# Designing a minibinder against a deoxynucleoside kinase

The target is a deoxynucleoside kinase from Myxococcia.

Target sequence: MTSNSMDKIFIGISGLIGAGKSTLAKTLGEHLGLDVYYEPVEDNEYLSDFYLDIKRYSFPMQIYLLNRRFHQHQTIIWHGKGGVQDRTIYEDTVFARMLMNSGLMDPRDYRTYVNLFENMSNFMCKPNVIIYLDVKPSISLERINMRSRDIESGITLEYLEKLYEEYELFIKDISKLIPVIRVDWDTFRDVEDVARAIEEEYLNASFLRQVVKW

Starting binder sequence: GKMEKLKKVIERLKKEYNAKRYVPARLEEDKFAVVLLTKDYRVLLILFDAKTGELKRVTKKEVWENFDKPIPEPLFHYVGDLEEYAYRKREEQQ

In silico complex, binder last:
């Protein structure tokens, strides 16, 4: 095998807004020699309309994002080189549920979205491991504010606490299907240490469906 | 209507600020925010008053001081992803 024992691994990175997912995705990809698949921000066709009429565009936007994420999974399969994905397709369902609960997505549309996601998930390439960046909501808020995100200035601690609880439920559920490494990210860690934790769990444990704290 | 005025304003703002991307948001019935991503990867915020035609470049502090919860909480991160993208691109351009 190559000197990089993880040379075809598919790694998903999950965590709160402001946790530093994109930075870790970049550095981990560089360290492991893996392609990085970022959130498709610049090309999101619905951002020009979405905040003008959220109810009207909530469902099409979620379908657009689901399709783009599924395409990333297909690309990883077809290239056969693994990759590091910044934000997983699985956590997109969290945001769809929050839209529905806020009255911003029709419950019938939400059910259709979930059914489509479930049907598609039977045929997608799954990450070999999810790295969950566990950050306290208060620290996440500090990081958001330090990066001078003008629009995100309206994010409250209360919202981040709700989102954190949704992420905890999501991690509990997804760990039944995909190995999860929970990393205490209240303090940033060196990419070498994260890569070592992945290697230890990927190579030595044969990955049982469980959350591994690191 | 107000949307046609907004579209015309956006085209003007894109030219004025050399913007490659825009994200408009309704803050109130006649008041809009337009987030602009410039070609040199800066994120700018413009307020547009559709009643008066006034345009004003503002900070996010100014928006929060003048509007209560201008953007629904569950969706803040999509625009935040744009800001994070811009930050990453500026670092690449050293």
């Amino acid at each position: 095998m190559t000197s990089n024992s993880m040379d075809k691994i598919f790694i998903g990175i999950s965590g709160l807004i402001g946790a530093g997912k994109s930075t870790l995705a970049k550095t981990l990809g560089e360290h492991l020699g893996l392609d990085v698949y970022y959130e498709p921000v610049e090309d999101n066709e619905y951002l020009s309309d979405f905040y003008l009429d959220i109810k009207r565009y909530s469902f099409p936007m979620q379908i657009y994002l689901l399709n783009r994420r599924f395409h990333q999974h297909q690309t990883i399969i077809w290239h056969g080189k693994g990759g590091v994905q910044d934000r997983t397709i699985y956590e997109d369902t969290v945001f769809a549920r929050m839209l529905m609960n806020s009255g911003l997505m029709d419950p019938r549309d939400y059910r259709t979205y979930v059914n489509l996601f479930e049907n598609m998930s039977n045929f997608m390439c799954k990450p070999n491991v999810i790295i969950y960046l566990d950050v306290k909501p208060s620290i996440s808020l500090e990081r958001i504010n330090m990066r001078s995100r003008d629009i995100e200035s309206g994010i409250t601690l209360e919202y981040l606490e709700k989102l954190y609880e949704e992420y905890e439920l999501f991690i509990k559920d997804i760990s039944k299907l995909i190995p999860v490494i929970r990393v205490d990210w209240d303090t940033f860690r060196d990419v070498e240490d994260v890569a070592r934790a992945i290697e230890e769990e990927y190579l030595n444990a044969s990955f049982l469906r469980q959350v591994v704290k690191w | 209507g107000k949307m046609e005025k907004l579209k015309k304003v956006i085209e003007r703002l894109k030219k004025e600020y050399n913007a490659k991307r825009y994200v408009p948001a309704r803050l109130e019935e006649d008041k809009f925010a337009v987030v602009l991503l410039t070609k040199d990867y800066r994120v700018l915020l413009i307020l547009f008053d559709a009643k008066t035609g006034e345009l004003k470049r503002v900070t996010k502090k100014e928006v929060w001081e003048n509007f209560d919860k201008p953007i629904p909480e569950p969706l803040f991160h999509y625009v935040g992803d744009l800001e994070e993208y811009a930050y990453r691109k500026r670092e690449e351009q050293q």

All structures and binding effects described here are computed, and experiments would be needed to confirm them.

1. Changing Tyr85 to Glu, in helix 3 of the binder, is predicted to be beneficial. The tyrosine lies against target Val41 and Glu42 and hydrogen bonds to the latter, whereas the glutamate only grazes Val41. The binder shifts, its Arg21 replaces its Lys20 as the salt-bridge partner of target Glu42, and it makes new contacts with target Asp150 and Thr156. The gain may come from this repositioning. This candidate becomes the parent sequence, the best design so far, on which the next change is made and judged.

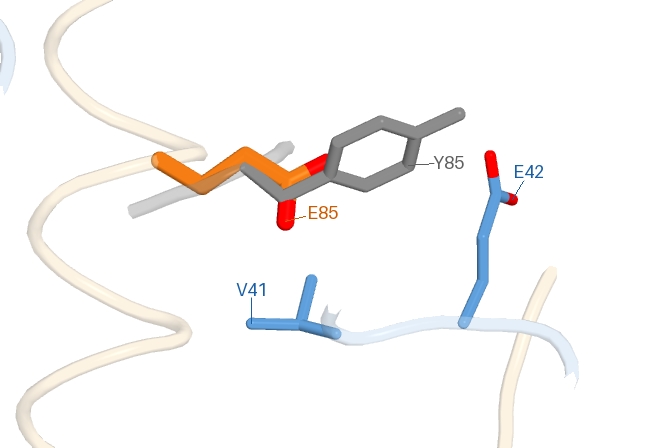
Tyr85 to Glu beside target Val41 and Glu42, with the old side chain in gray, the new one in orange and target residues in blue. Dashes in these pictures mark polar contacts in a single prediction; only those that persist from model to model count as bonds in the text.

2. Tyr78 to Trp, also in helix 3, gives a much poorer predicted binder. The tyrosine rests against target Leu47 and Tyr51, but with tryptophan the binder cannot be placed reliably. The larger double ring probably does not fit this space, and Tyr78 is retained.

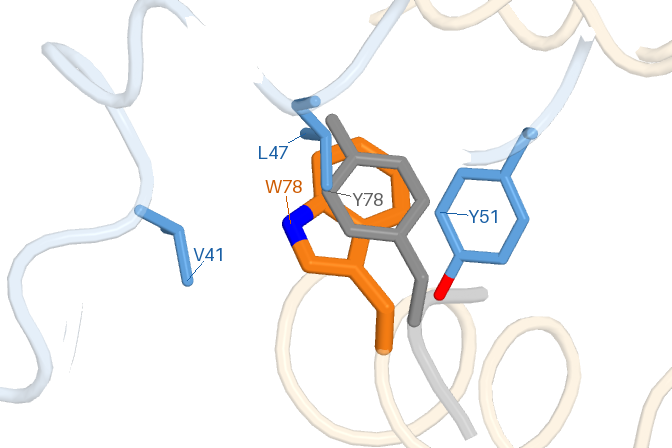
Tyr78 to Trp, with target Val41, Leu47 and Tyr51.

3. Ala25 to Phe, in strand 1, is predicted to be strongly deleterious. The alanine's methyl group touches target Tyr51, and the candidate yields no dependable model of the complex. A contact this close may leave no room for a phenyl ring, so the change is dropped.

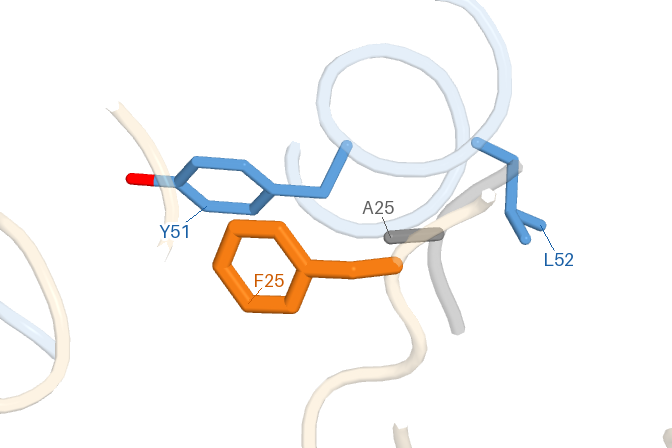
Ala25 to Phe, with target Tyr51 and Leu52.

4. With Leu75 to Tyr in helix 3, the candidate is predicted to bind far more weakly. Leucine offers another nonpolar surface to target Tyr51, and replacing it leaves the binding mode uncertain. A longer, rigid ring with a polar tip seems a poor substitute. The parent sequence stands.

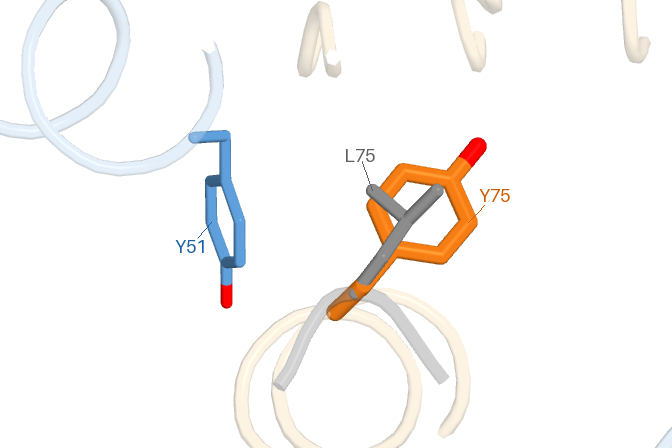
Leu75 to Tyr, with target Tyr51.

5. Asp81 to Glu, in helix 3, produces a better predicted binder. Both acids form a salt bridge with target Arg87, but glutamate also reaches target Ile17 and avoids the aspartate's close approach to the like charge of target Glu39. The extra methylene plausibly adds packing and eases repulsion. Elsewhere, binder Phe76 and His77 gain contacts with target Gly154 and Tyr159, respectively, although binder Pro74 and Glu84 lose hydrogen bonds. Glu81 joins Glu85 in the parent sequence.

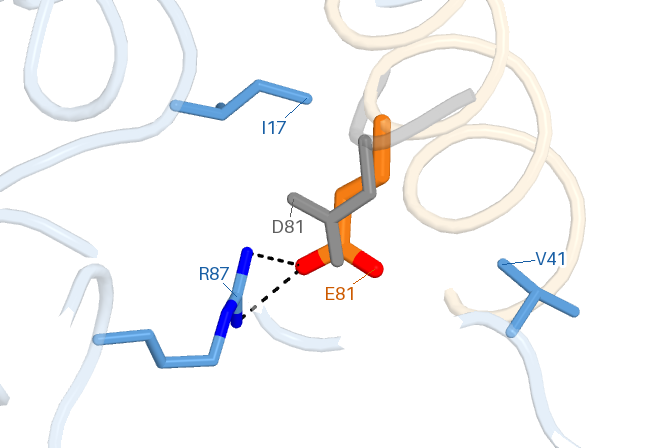
Asp81 to Glu, with target Ile17, Val41 and Arg87.

6. Lys60 to Leu, in helix 2, is predicted to be deleterious. Lysine hydrogen bonds to target Ser148 and lies along Ser153, while leucine merely brushes the target loop from Glu152 to Gly154. This polar loop appears to suit a long side chain that can donate a hydrogen bond, and Lys60 stays.

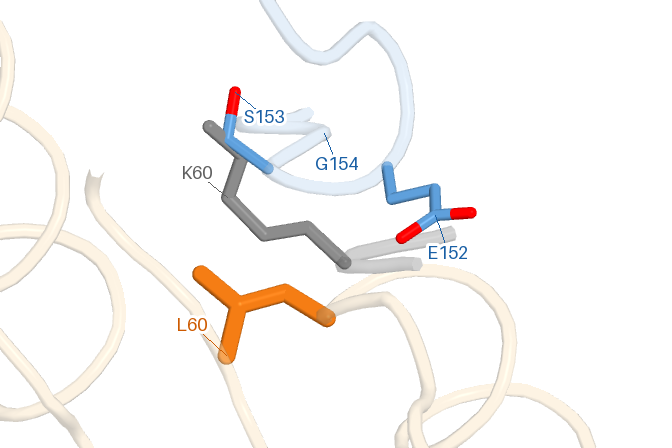
Lys60 to Leu, with target Glu152, Ser153 and Gly154 and the old binder superimposed on the new pose.

7. The candidate carrying Glu81 to Tyr is predicted to bind more weakly. The ring settles against target Glu39 and Val41, giving up the contact with target Ile17 and the salt bridge to Arg87. Taken with the aspartate result, this suggests that both charge and reach matter at this helix 3 position. Glutamate is kept.

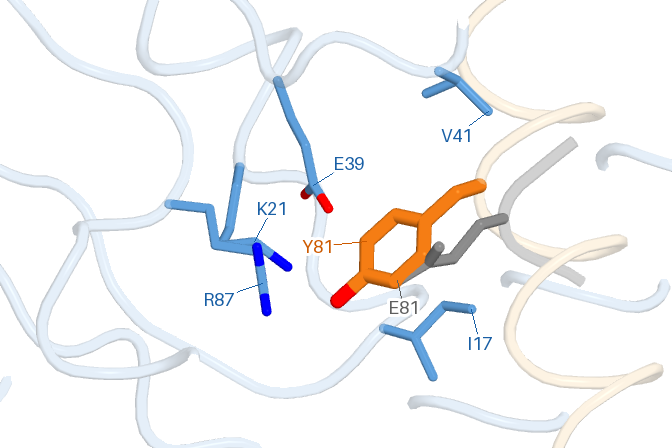
Glu81 to Tyr, with target Ile17, Lys21, Glu39, Val41 and Arg87.

8. Arg26 to Phe, in strand 1, makes a poorer predicted binder and is discarded. Either residue touches target Leu52 and forms a hydrogen bond from its main chain to that of target Tyr51. The contacts therefore do not explain the loss.

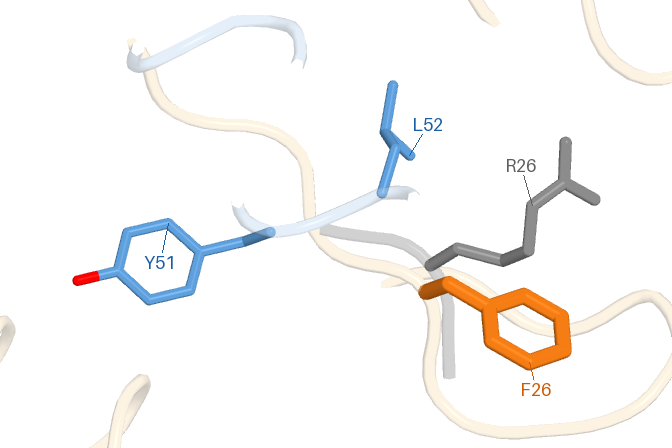
Arg26 to Phe, with target Tyr51 and Leu52.

9. Leu75 to Lys, in helix 3, is predicted to be highly deleterious. Whereas leucine sits against target Tyr51, the lysine candidate has no well-defined position on the target. Burying a charge there is probably costly. Since tyrosine also fares badly, the site seems to prefer a compact aliphatic group, and leucine remains.

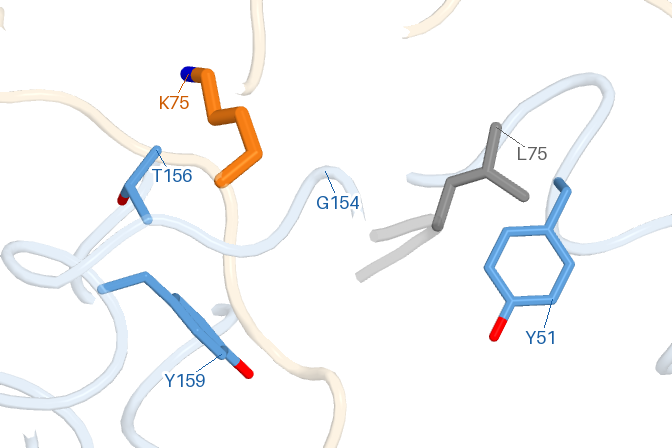
Leu75 to Lys, superimposed on the earlier design's pose, with target Tyr51, Gly154, Thr156 and Tyr159.

10. After Arg21 to Val in strand 1, the candidate is predicted to bind much more weakly. Arginine contacts target Val41 in the parent sequence and can pair with target Glu42, while valine gives no trustworthy complex to inspect. A short, uncharged side chain presumably cannot serve this loop in the same way. The change is rejected.

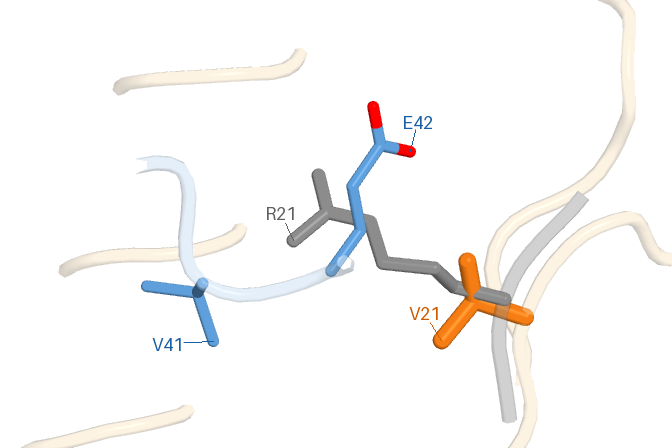
Arg21 to Val, with target Val41 and Glu42.

11. His77 to Tyr, in helix 3, yields a far poorer predicted binder. Histidine nestles among target Ile17, Phe95 and Tyr159, hydrogen bonding to the last. Tyrosine keeps the first two partners but trades Tyr159 for contact with target Leu163 and a hydrogen bond to target Arg87. Binder Phe76 and Glu81 also lose their packing against target Gly154 and Ile17. The larger ring may disturb its neighbors more than its new contacts repay, and histidine is retained.

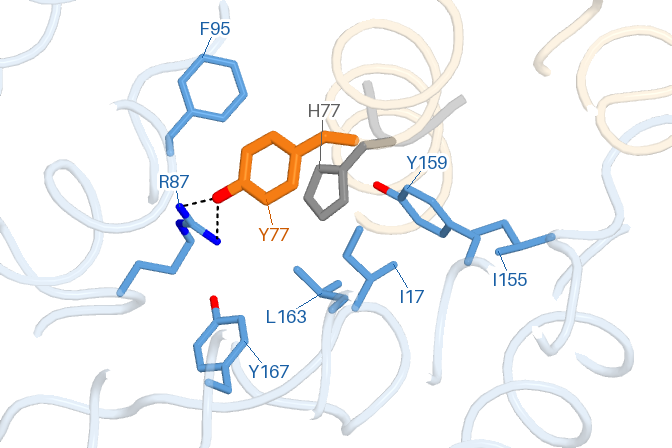
His77 to Tyr, with target Ile17, Arg87, Phe95, Ile155, Tyr159, Leu163 and Tyr167.

12. Ala25 to Lys, in strand 1, is predicted to be severely deleterious. Alanine fits against target Tyr51, but no reliable arrangement emerges with lysine. A flexible, charged residue thus fares like the aromatic phenylalanine, which points to size as the likely shared problem. The parent sequence is unchanged.

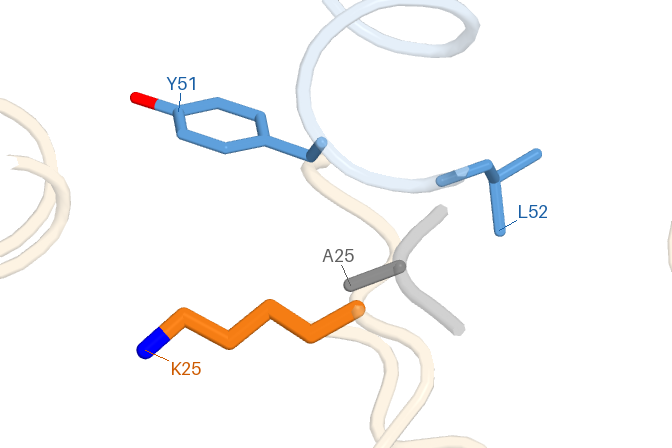
Ala25 to Lys, with target Tyr51 and Leu52.

13. With Glu73 to Met in helix 3, the candidate is predicted to bind more weakly. Methionine preserves the contact with target Tyr159 but cannot form the glutamate's salt bridge to target Lys162. Hydrogen bonds gained elsewhere apparently do not make up for that pairing, and Glu73 stays.

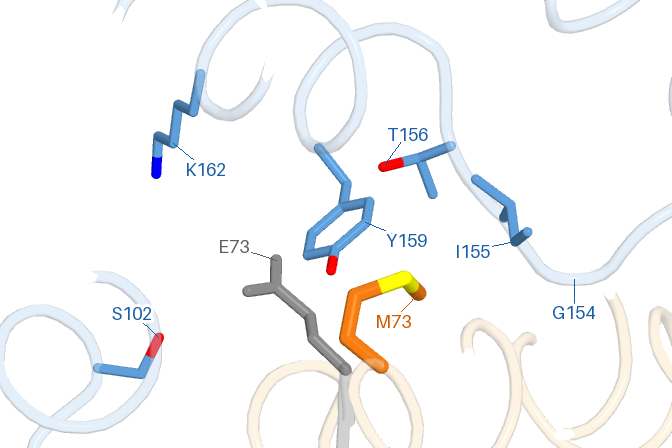
Glu73 to Met, with target Ser102, Gly154, Ile155, Thr156, Tyr159 and Lys162.

14. Pro72 to Leu, early in helix 3, is predicted to be beneficial. Proline only skims target Ile54, and leucine has no persistent target partner, so direct contacts do not explain the gain. Binder Arg21 now lies against target Glu42, and the backbone of binder Pro74 hydrogen bonds to target Tyr51, though that bond also appears in several poorer candidates. Removing a proline may let the helix settle more favorably. Leu72 enters the parent sequence.

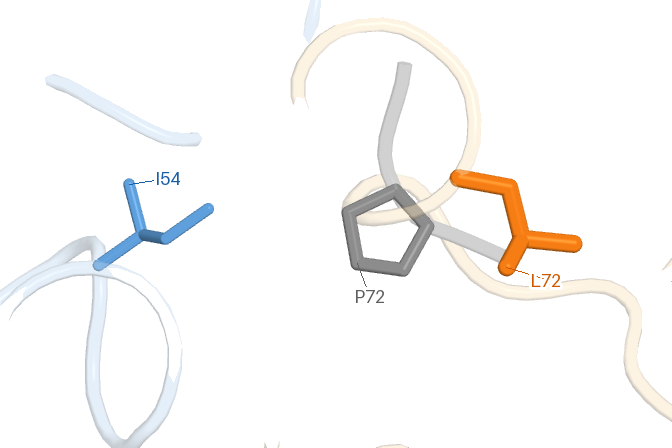
Pro72 to Leu, with target Ile54.

15. Glu73 to Met, now tried next to Leu72, again gives a poorer predicted binder and is not kept. This time methionine touches target Met98 and Leu99 as well as Tyr159. However, the salt bridge to target Lys162 is lost, as is the one between binder Arg21 and target Glu42. The same outcome in two backgrounds suggests that the charge pair is worth more here than added nonpolar contact.

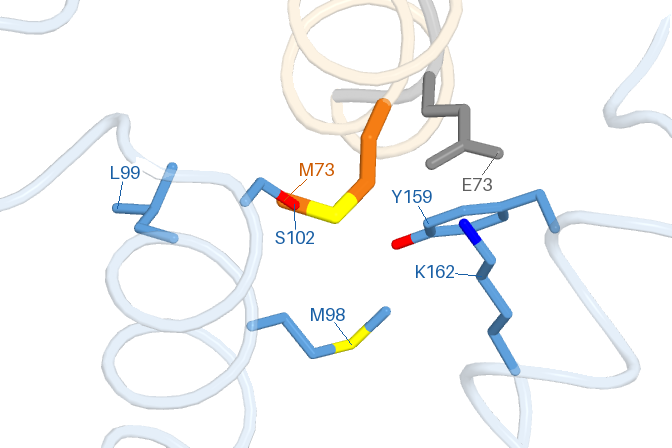
Glu73 to Met, with target Met98, Leu99, Ser102, Tyr159 and Lys162.

The best design is candidate 14, which combines Pro72 to Leu, Asp81 to Glu and Tyr85 to Glu. It is predicted to bind far more tightly than the starting binder, and its interface is modelled with confidence.

Final binder sequence: GKMEKLKKVIERLKKEYNAKRYVPARLEEDKFAVVLLTKDYRVLLILFDAKTGELKRVTKKEVWENFDKPILEPLFHYVGELEEEAYRKREEQQ

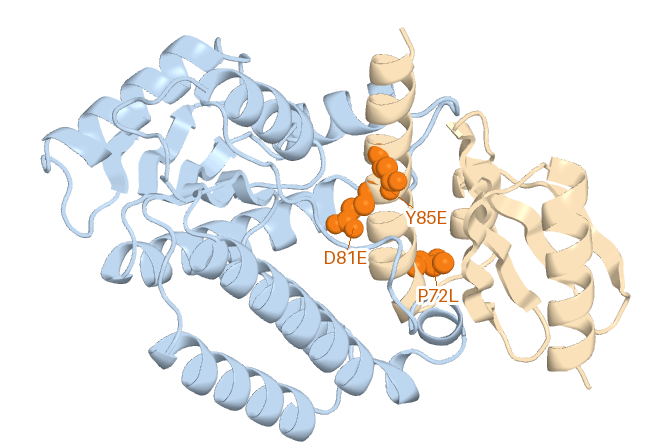
The final complex, with the target in pale blue, the binder in pale orange and the side chains that differ from the start as orange spheres.

For this target, the predictions favor a close fit around its Tyr51 and the neighboring Leu47 and Leu52. The binder supplies this with a small Ala25, an aliphatic Leu75 and the single ring of Tyr78, supported by a main-chain hydrogen bond from Arg26, where arginine is preferred to phenylalanine. Among target Ile17, Phe95 and Tyr159, they favor the compact, hydrogen-bonding ring of binder His77.

Around these patches, the predictions favor long, charged binder side chains: Arg21 for target Glu42, Glu73 for target Lys162, and Lys60 along the target loop containing Ser153. Glutamate does best of the residues tried at binder position 81, where it reaches target Ile17, although its salt bridge to Arg87 is not evident in the final model. Binder Leu72 and Glu85 seem to help indirectly, the latter despite lying near the like charge of target Glu42. The predictions argue against adding bulk or charge beside target Tyr51, enlarging binder His77, and trading the binder's charged contacts for hydrophobic ones.